# Changing a nanobody against bacterial 5-formyltetrahydrofolate cyclo-ligase

The target, bacterial 5-formyltetrahydrofolate cyclo-ligase: MDEMTDKREIRKRIMTIRNAMPTEAIAAKSREIVRRLMELREIREASTLMVFLNFGSEVVTDGLIEWGWAAGNRIVVPLCHPESREMTPCLIDSFNELETGHYGIREPKADQPRVVTPGEIDAVLVPAVAFDRRGYRVGYGGGYYDRFLPKAPRAARIGAVFACQIVPEVPTGLYDAKAQRIVTEEGIIVPADERRLPV

The starting nanobody, numbered sequentially along its chain: QVQLVESGGGLVQAGGTLKLSCAASGSTFGIIYMAWYRQAPGKQRELVASITFDGTTNYADSVKGRFTISKDNAENTLYLRMNSLKPEDTAVYYCKAATYEDRGAAEYWGQGTQVTVSS

Predicted complex (target, then binder):
């Protein structure tokens, strides 16, 4: 199977499992993930933190956002442009700066975007359908984070997914960016820098 | 991709009841929104009822209290129970689904099912 077919099969399998979780389980597991995120040095030391706005059965990120505001962090969320598949990082100071679109997807209000330069971002919370323990991910297929992450090369890349979204191996391309930390309700995965002796 | 197949339409007398079904197949894992729309002759297609992933429902004012939208998560089937039908409910009813495509959505439509309410 080629890379794209393998990713589609992983998406189907993992999304079926994640979408079957009860709302209460999502909430409880998300609270544990947020608690672990608040303990990470890369999160605690970030002045500017980019956080995805959860949708559907994703990890609920509202608690991290609220914590970040209380801690004095600049909280940045994505505004997506479907035609270019680009994300614009936007500063928000309250949930009132968001609007809910037709399908229930939250985003910054388009008439008041406070754009942040990607180079200012110290840490990016990365959503995914799946991660492997090497830090590689299967996204939703839009390519938004693949396009965005190179623009913020010094930002710590932190995955936040449920344990059921960890798979043995993700198909990878030559330039796939990996997460440096992956946080689940079961623990924090630190991908190994596996260096083989010269072969 | 998602395919949507509506069923349950037909001819019914005013005051009657119908239950529409929309079976979703294909890549249904990412469905985040489903809805019923309708189009009467000479009119634009209008929203009748919708349901989001979290179960939040929305209804057009003209059908509120008479129609009930529901979804069977295990079967990926959307329903519309229509009670107290009126001649003005006569239309082709369309199923719509949206899938999450990383912060945005892709939309899919069914072929429609005819509902005719006679006086």
């Amino acid at each position: 199977m080629d890379e794209m077919t393998d990713k589609r099969e992983i998406r189907k399998r993992i999304m079926t499992i994640r979408n079957a979780m009860p709302t209460e389980a999502i909430a409880a597991k998300s609270r544990e993930i947020v608690r672990r995120l608040m303990e990470l040095r890369e999160i605690r030391e970030a002045s500017t933190l980019m956080v995805f706005l959860n949708f559907g059965s994703e990890v609920v990120t509202d608690g991290l956002i609220e914590w970040g505001w209380a801690a004095g962090n600049r909280i940045v969320v994505p505004l997506c442009h479907p035609e270019s598949r680009e994300m614009t990082p936007c500063l928000i100071d309250s949930f009132n700066e968001l609007e809910t679109g037709h399908y229930g997807i939250r985003e910054p209000k388009a008439d008041q975007p406070r754009v942040v330069t990607p180079g200012e971002i110290d840490a990016v919370l990365v959503p995914a359908v799946a991660f492997d323990r090497r830090g590689y991910r299967v996204g939703y297929g839009g390519g938004y984070y693949d396009r965005f992450l190179p623009k913020a090369p010094r930002a710590a890349r932190i995955g936040a997914v449920f344990a059921c979204q960890i798979v043995p191996e993700v198909p990878t391309g030559l330039y796939d960016a990996k997460a440096q930390r992956i946080v689940t309700e079961e623990g924090i995965i630190v991908p190994a820098d596996e260096r083989r002796l010269p072969v | 991709q998602v395919q949507l197949v509506e069923s349950g339409g037909g001819l019914v007398q005013a005051g009657g009841t119908l239950k529409l079904s929309c079976a979703a197949s294909g890549s249904t894992f990412g469905i985040i929104y489903m809805a019923w729309y309708r189009q009467a002759p000479g009119k634009q297609r209008e929203l009748v009822a919708s349901i989001t992933f979290d179960g939040t429902t929305n209804y057009a004012d003209s059908v509120k209290g008479r129609f009930t939208i529901s979804k069977d998560n295990a079967e990926n089937t959307l329903y519309l129970r229509m009670n107290s039908l009126k001649p003005e409910d006569t239309a082709v009813y369309y199923c719509k689904a949206a899938t999450y495509e990383d912060r945005g959505a892709a939309e899919y439509w069914g072929q429609g099912t005819q509902v005719t309410v006679s006086s």

All structures and binding effects here are computer predictions, not measurements.

## Design 1

Problem: Binder F29 rests on target R11, K12 and M15, Y33 on target H102 and Y103, and F53 on target N19, G56 and S57. What do F29L, Y33P and F53L do together?

Solution: They are computed to be unfavorable, so the start remains the running best. No reliable pose emerges, but losing three aromatic rings plausibly removes useful packing surface.

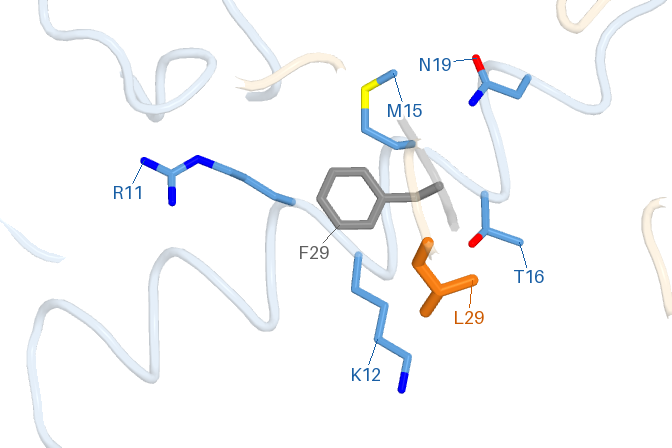
F29L near target R11, K12 and M15, with the old side chain gray, the new one orange and target residues blue. Here and below, any dashes link polar atoms that lie close in one sampled model; a bond that most other predictions lack is treated as absent in the text.

## Design 2

Problem: Binder Y33 hydrogen-bonds to target H102, and binder D102 lies against target Y140 and Y144. How does Y33V with D102S fare?

Solution: The pair is computed to be strongly unfavorable and is dropped. The binder's placement is uncertain; the shorter side chains may fail to reach their partners.

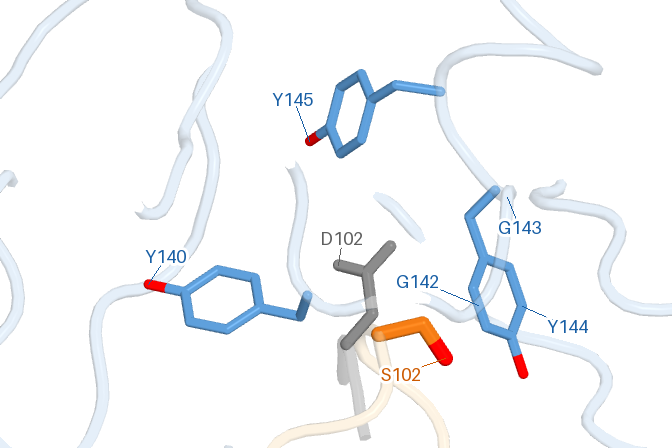
D102S beside target Y140, Y144 and Y145.

## Design 3

Problem: What if D102R and E107Q replace two binder acids, the first touching target Y140 and Y144, the second hydrogen-bonding to target Y103?

Solution: This design is computed to be highly unfavorable, and the start stays. With no trustworthy pose, the effects of charge and shape cannot be separated.

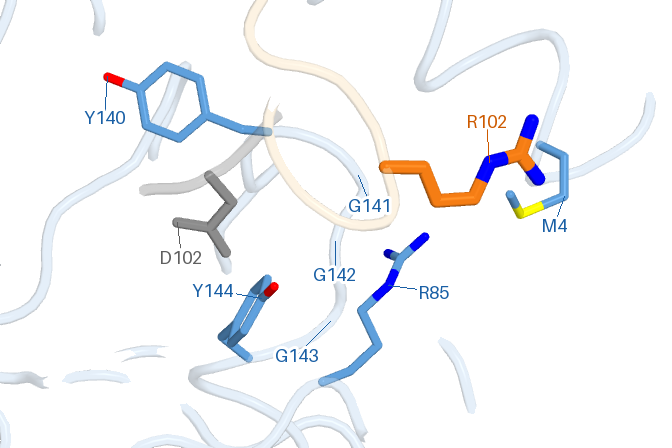
D102R laid onto the earlier pose, near target R85, Y140 and Y144.

## Design 4

Problem: Binder Y100, in CDR3, contacts target F55, I105 and Y140. What comes of Y100P?

Solution: The change is computed to be favorable and gives a new running best. Proline keeps target F55 and Y140 but loses I105. Binder D102 trades its contact with target Y140 for a hydrogen bond to the Y144 backbone, and binder R103 reaches target F55. Proline's restricted backbone may settle the loop in a useful shape.

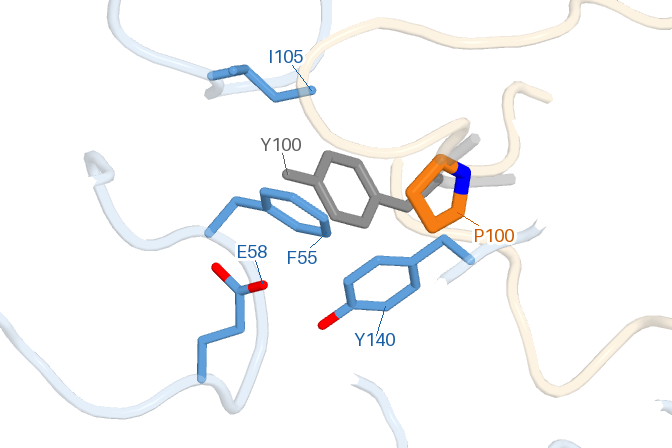
Y100P among target F55, I105 and Y140.

## Design 5

Problem: Binder D102 hydrogen-bonds to the target backbone at G143 and Y144. Binder R103 lies among target F52, F55, P78, C80 and P127 and forms a salt bridge with E58. What follows from D102R and R103L?

Solution: The result is computed to be unfavorable, leaving design 4 in place. The pose shifts: R102 takes over the bridge to target E58, and L103 meets target Y140. Binder E101 loses its bridge to target R85 and approaches the like-charged target E107, which may contribute to the cost.

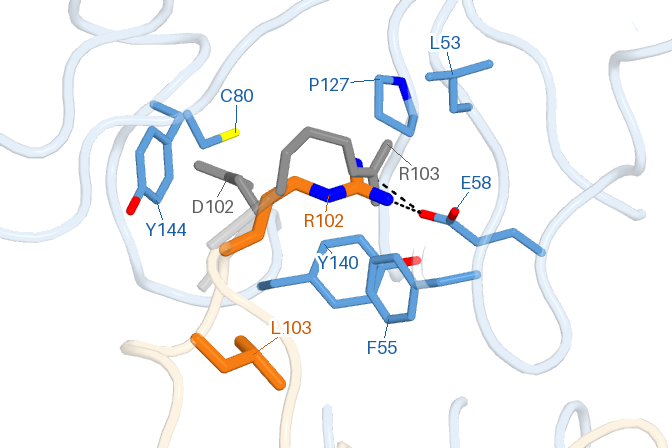
D102R and R103L with target F55, E58, C80 and Y140.

## Design 6

Problem: Binder F29 leans on the target helix bearing R11, K12 and M15, while binder R103 pairs with target E58. How do F29L and R103L compare?

Solution: They are computed to be markedly unfavorable, and neither is kept. The pose is unresolved, though leucine can supply neither an aromatic face nor a salt bridge.

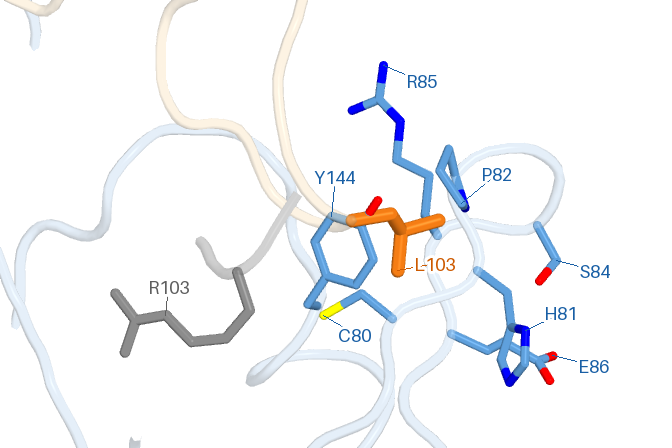
R103L superimposed on the earlier pose, near target C80, P82 and R85.

## Design 7

Problem: Binder Y33 and A98 both contact target Y103, and binder T52 grazes the same target loop. What is the effect of Y33L, T52F and A98V?

Solution: Computed to be strongly unfavorable, the set is discarded. No dependable pose results; added bulk at 52 and 98 might crowd the loop, or the ring at 33 may be missed.

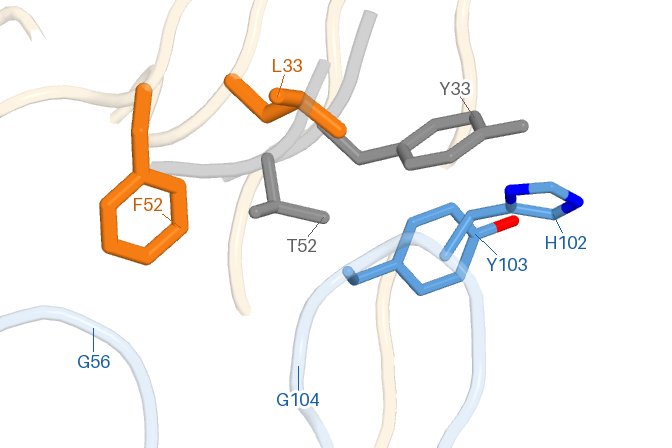
Y33L and T52F beside target H102, Y103 and G104.

## Design 8

Problem: Binder F53 covers target N19, G56 and S57, and binder E101 bridges to target R85 while touching G142. What happens with F53S and E101L?

Solution: The combination is computed to be unfavorable, so design 4 stays. S53 only brushes target G56, and L101 keeps G142 without the salt bridge. Either loss could be responsible.

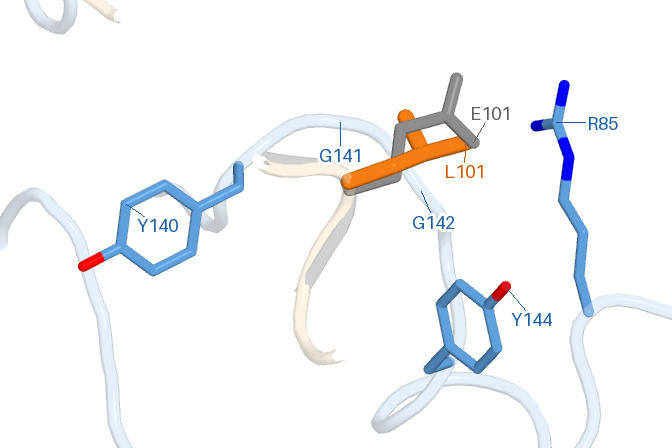
E101L near target R85, G141 and G142.

## Design 9

Problem: Binder F29 sits against target R11, K12 and M15, and binder E107 hydrogen-bonds to target Y103. Where do F29R and E107A lead?

Solution: They are computed to be very unfavorable and are set aside. The binder cannot be placed reliably, but arginine may be repelled by the basic helix, and alanine cannot make the side-chain hydrogen bond.

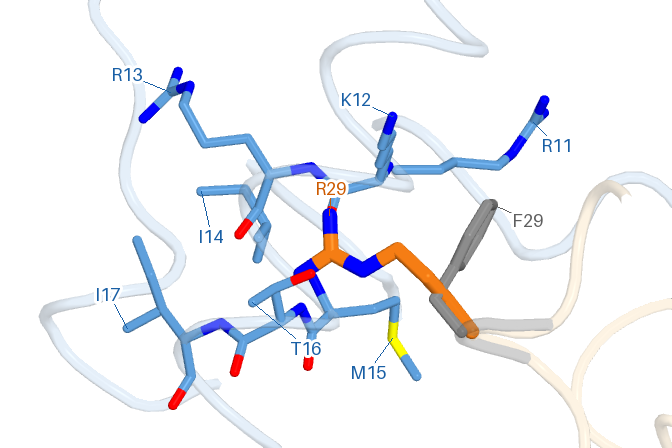
F29R laid onto the earlier pose, beside target R11, K12 and M15.

## Design 10

Problem: Binder F29 meets the target helix around M15, Y33 meets target H102 and Y103, and E101 pairs with target R85. What about F29S, Y33R and E101D?

Solution: This trio is computed to be highly unfavorable against design 4, which is retained. No clear pose is available, though losing two aromatic contacts is a plausible cause.

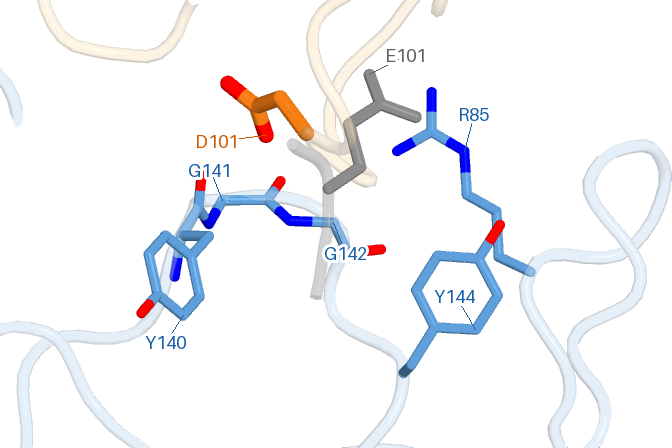
E101D overlaid on the earlier pose, near target R85 and G142.

## Design 11

Problem: Binder F29 touches target R11, K12 and M15, with a backbone hydrogen bond to N19, and binder P100 touches target F55 and Y140. What do F29W and P100F bring?

Solution: The pair is computed to be favorable and becomes the running best. W29 keeps the helix packing without the N19 bond, while F100 adds target I105. Binder Y33 regains its hydrogen bond to target H102, though binder F53 loses target S57. Larger rings may cover these surfaces better, but neither change is tested alone.

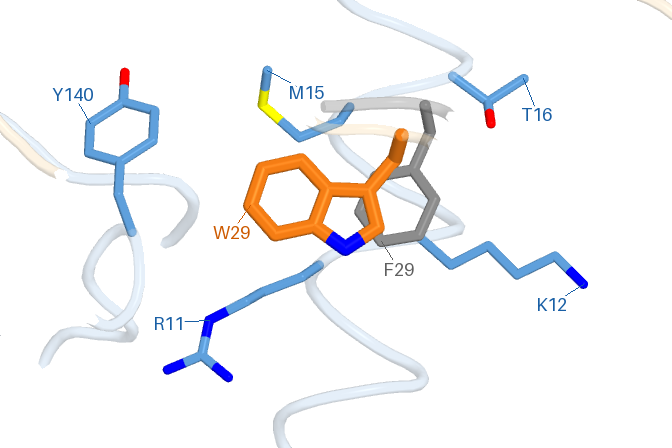
F29W against target R11, K12 and M15.

## Design 12

Problem: Binder F53 now contacts target N19, and binder D102 lies among target Y140, Y144 and Y145. How do F53L and D102Y perform?

Solution: Together they are computed to be strongly unfavorable, so design 11 stands. The pose is uncertain; tyrosine may be too large for the space aspartate occupies.

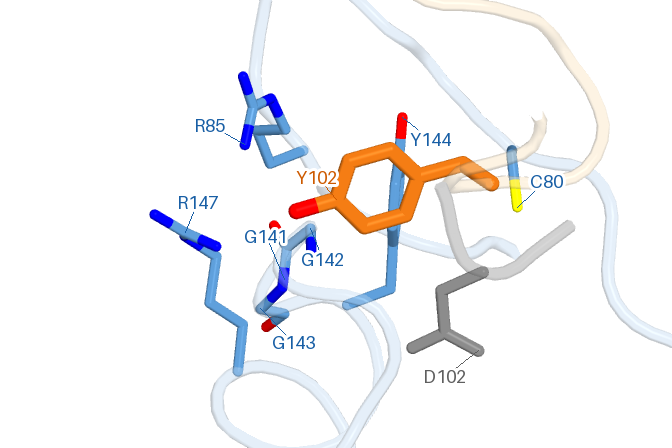
D102Y placed on the earlier pose, near target R85, G142 and Y144.

## Design 13

Problem: Binder D102 adjoins target Y140, Y144 and Y145, while binder A105 and E107 contact target Y103. What results from D102I, A105N and E107V?

Solution: The design is computed to be sharply unfavorable and goes no further. No credible pose shows why, though the changes could disturb two contact patches at once.

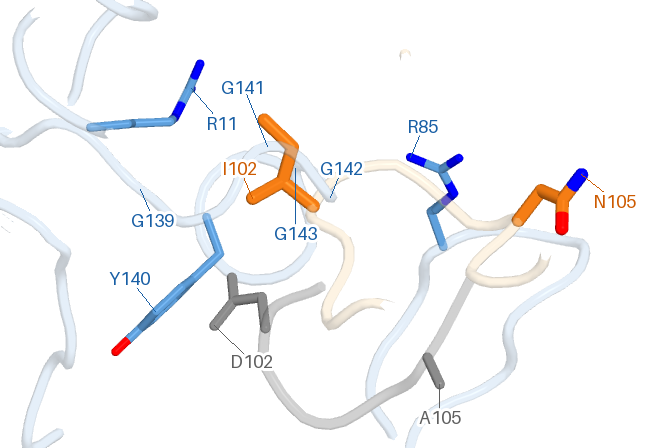
D102I and A105N laid onto the earlier pose, with target R85, Y140 and G142.

## Design 14

Problem: Binder E101 forms a salt bridge with target R85, and binder G104 just reaches target I105. What if they change through E101L and G104S?

Solution: This is computed to be favorable, and both changes carry forward. L101 lies on target G141 and G142, and S104 hydrogen-bonds to target Y144, apparently outweighing the lost bridge. Since E101L also appears in design 8, its companion change or the surrounding sequence probably matters.

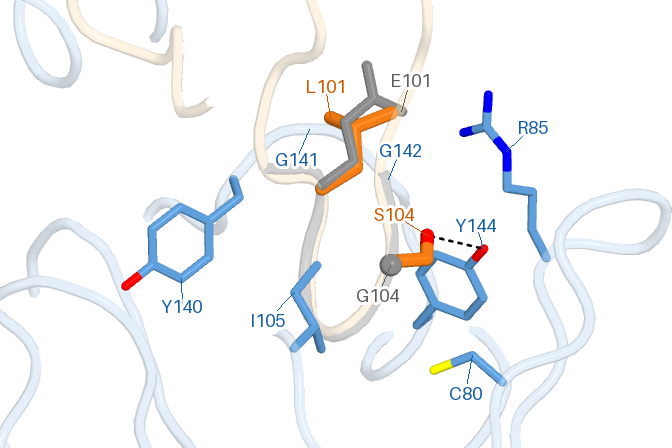
E101L and G104S with target R85, G141, G142 and Y144.

## Design 15

Problem: Binder W29 rests on target R11, K12 and M15, and binder G30 has no steady contact. Binder R103 lies among target F52, P78, C80 and P127, paired with E58. What do W29F, G30N and R103G do?

Solution: They are computed to be favorable, giving a new running best. F29 contacts target R11, M15 and Y140, while N30 and G103 make only glancing contact. Binder L101 gains target Y140 and Y144, though binder D102 loses hydrogen bonds to the target backbone. Glycine may let the loop settle against the tyrosines, but the contacts do not fully explain the gain.

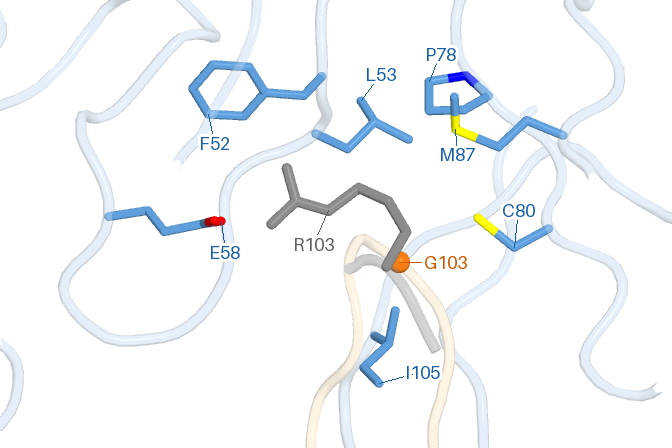
R103G near target F52, E58, P78 and C80.

## Design 16

Problem: Binder Y33 engages target H102 and Y103, F100 touches target F55, E58, I105 and Y140, and G103 skims target C80. How do Y33H, F100L and G103R fare?

Solution: The set is computed to be strongly unfavorable, and design 15 remains. R103 recovers its bridge to target E58, but H33 loses target H102, L100 loses target F55 and E58, and binder L101 leaves target Y140 and Y144. The bridge seemingly cannot repay the lost packing.

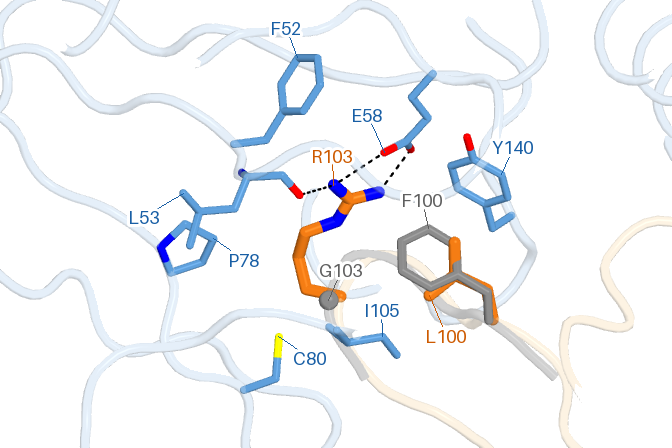
G103R and F100L with target E58, C80, I105 and Y140.

## Design 17

Problem: Binder Y33 hydrogen-bonds to target H102 and lies against Y103, while binder A106 grazes target R85. What comes of Y33F and A106D?

Solution: The pair is computed to be roughly neutral and is not adopted. F33 keeps only target Y103, and D106 forms a salt bridge with target R85. The loss and gain may cancel, or both may be small.

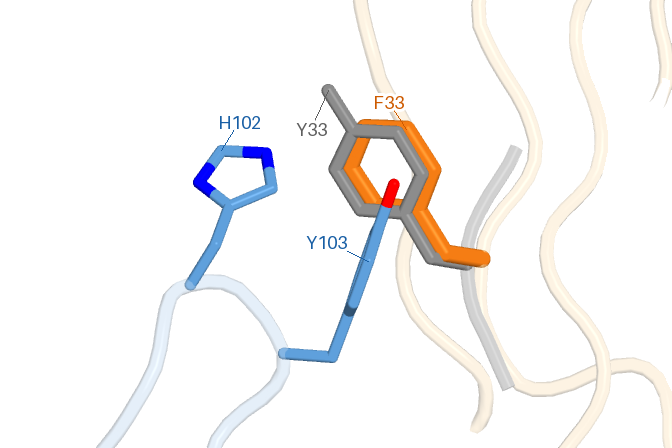
Y33F beside target H102 and Y103.

## The overall best and what the predictions favor

Design 15 is the best, computed to be far more favorable than the start. It carries G30N, Y100F, E101L, R103G and G104S.

Its sequence: QVQLVESGGGLVQAGGTLKLSCAASGSTFNIIYMAWYRQAPGKQRELVASITFDGTTNYADSVKGRFTISKDNAENTLYLRMNSLKPEDTAVYYCKAATFLDGSAAEYWGQGTQVTVSS

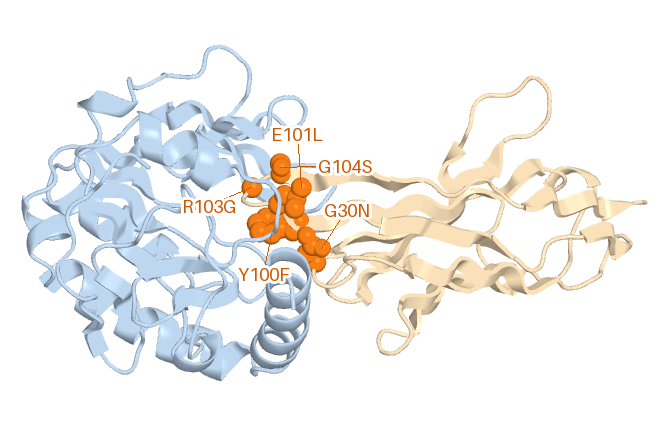
The final complex, with the target pale blue, the binder pale orange and side chains that differ from the start as orange spheres.

The predictions favor aromatic binder residues at three sites: phenylalanine or tryptophan at 29 against target R11 and M15, tyrosine or perhaps phenylalanine at 33 against target Y103, and phenylalanine at 53 by target N19 and G56. Binder K96 and E107 hydrogen-bond to target Y103, with the small A98 and A105 alongside.

In CDR3, they favor phenylalanine or proline at 100, joining binder I32 on target F55. Binder L101, D102 and S104 supply nonpolar packing, a compact acid and a hydrogen bond around target Y140 and Y144. With glycine at binder 103, this arrangement needs no salt bridge to target E58 or R85.

They disfavor designs with a nonaromatic residue at binder 29, 33 or 53, or any tested replacement of binder D102 or E107. Only Y100P is tested alone, so the other preferences are inferred from combined changes.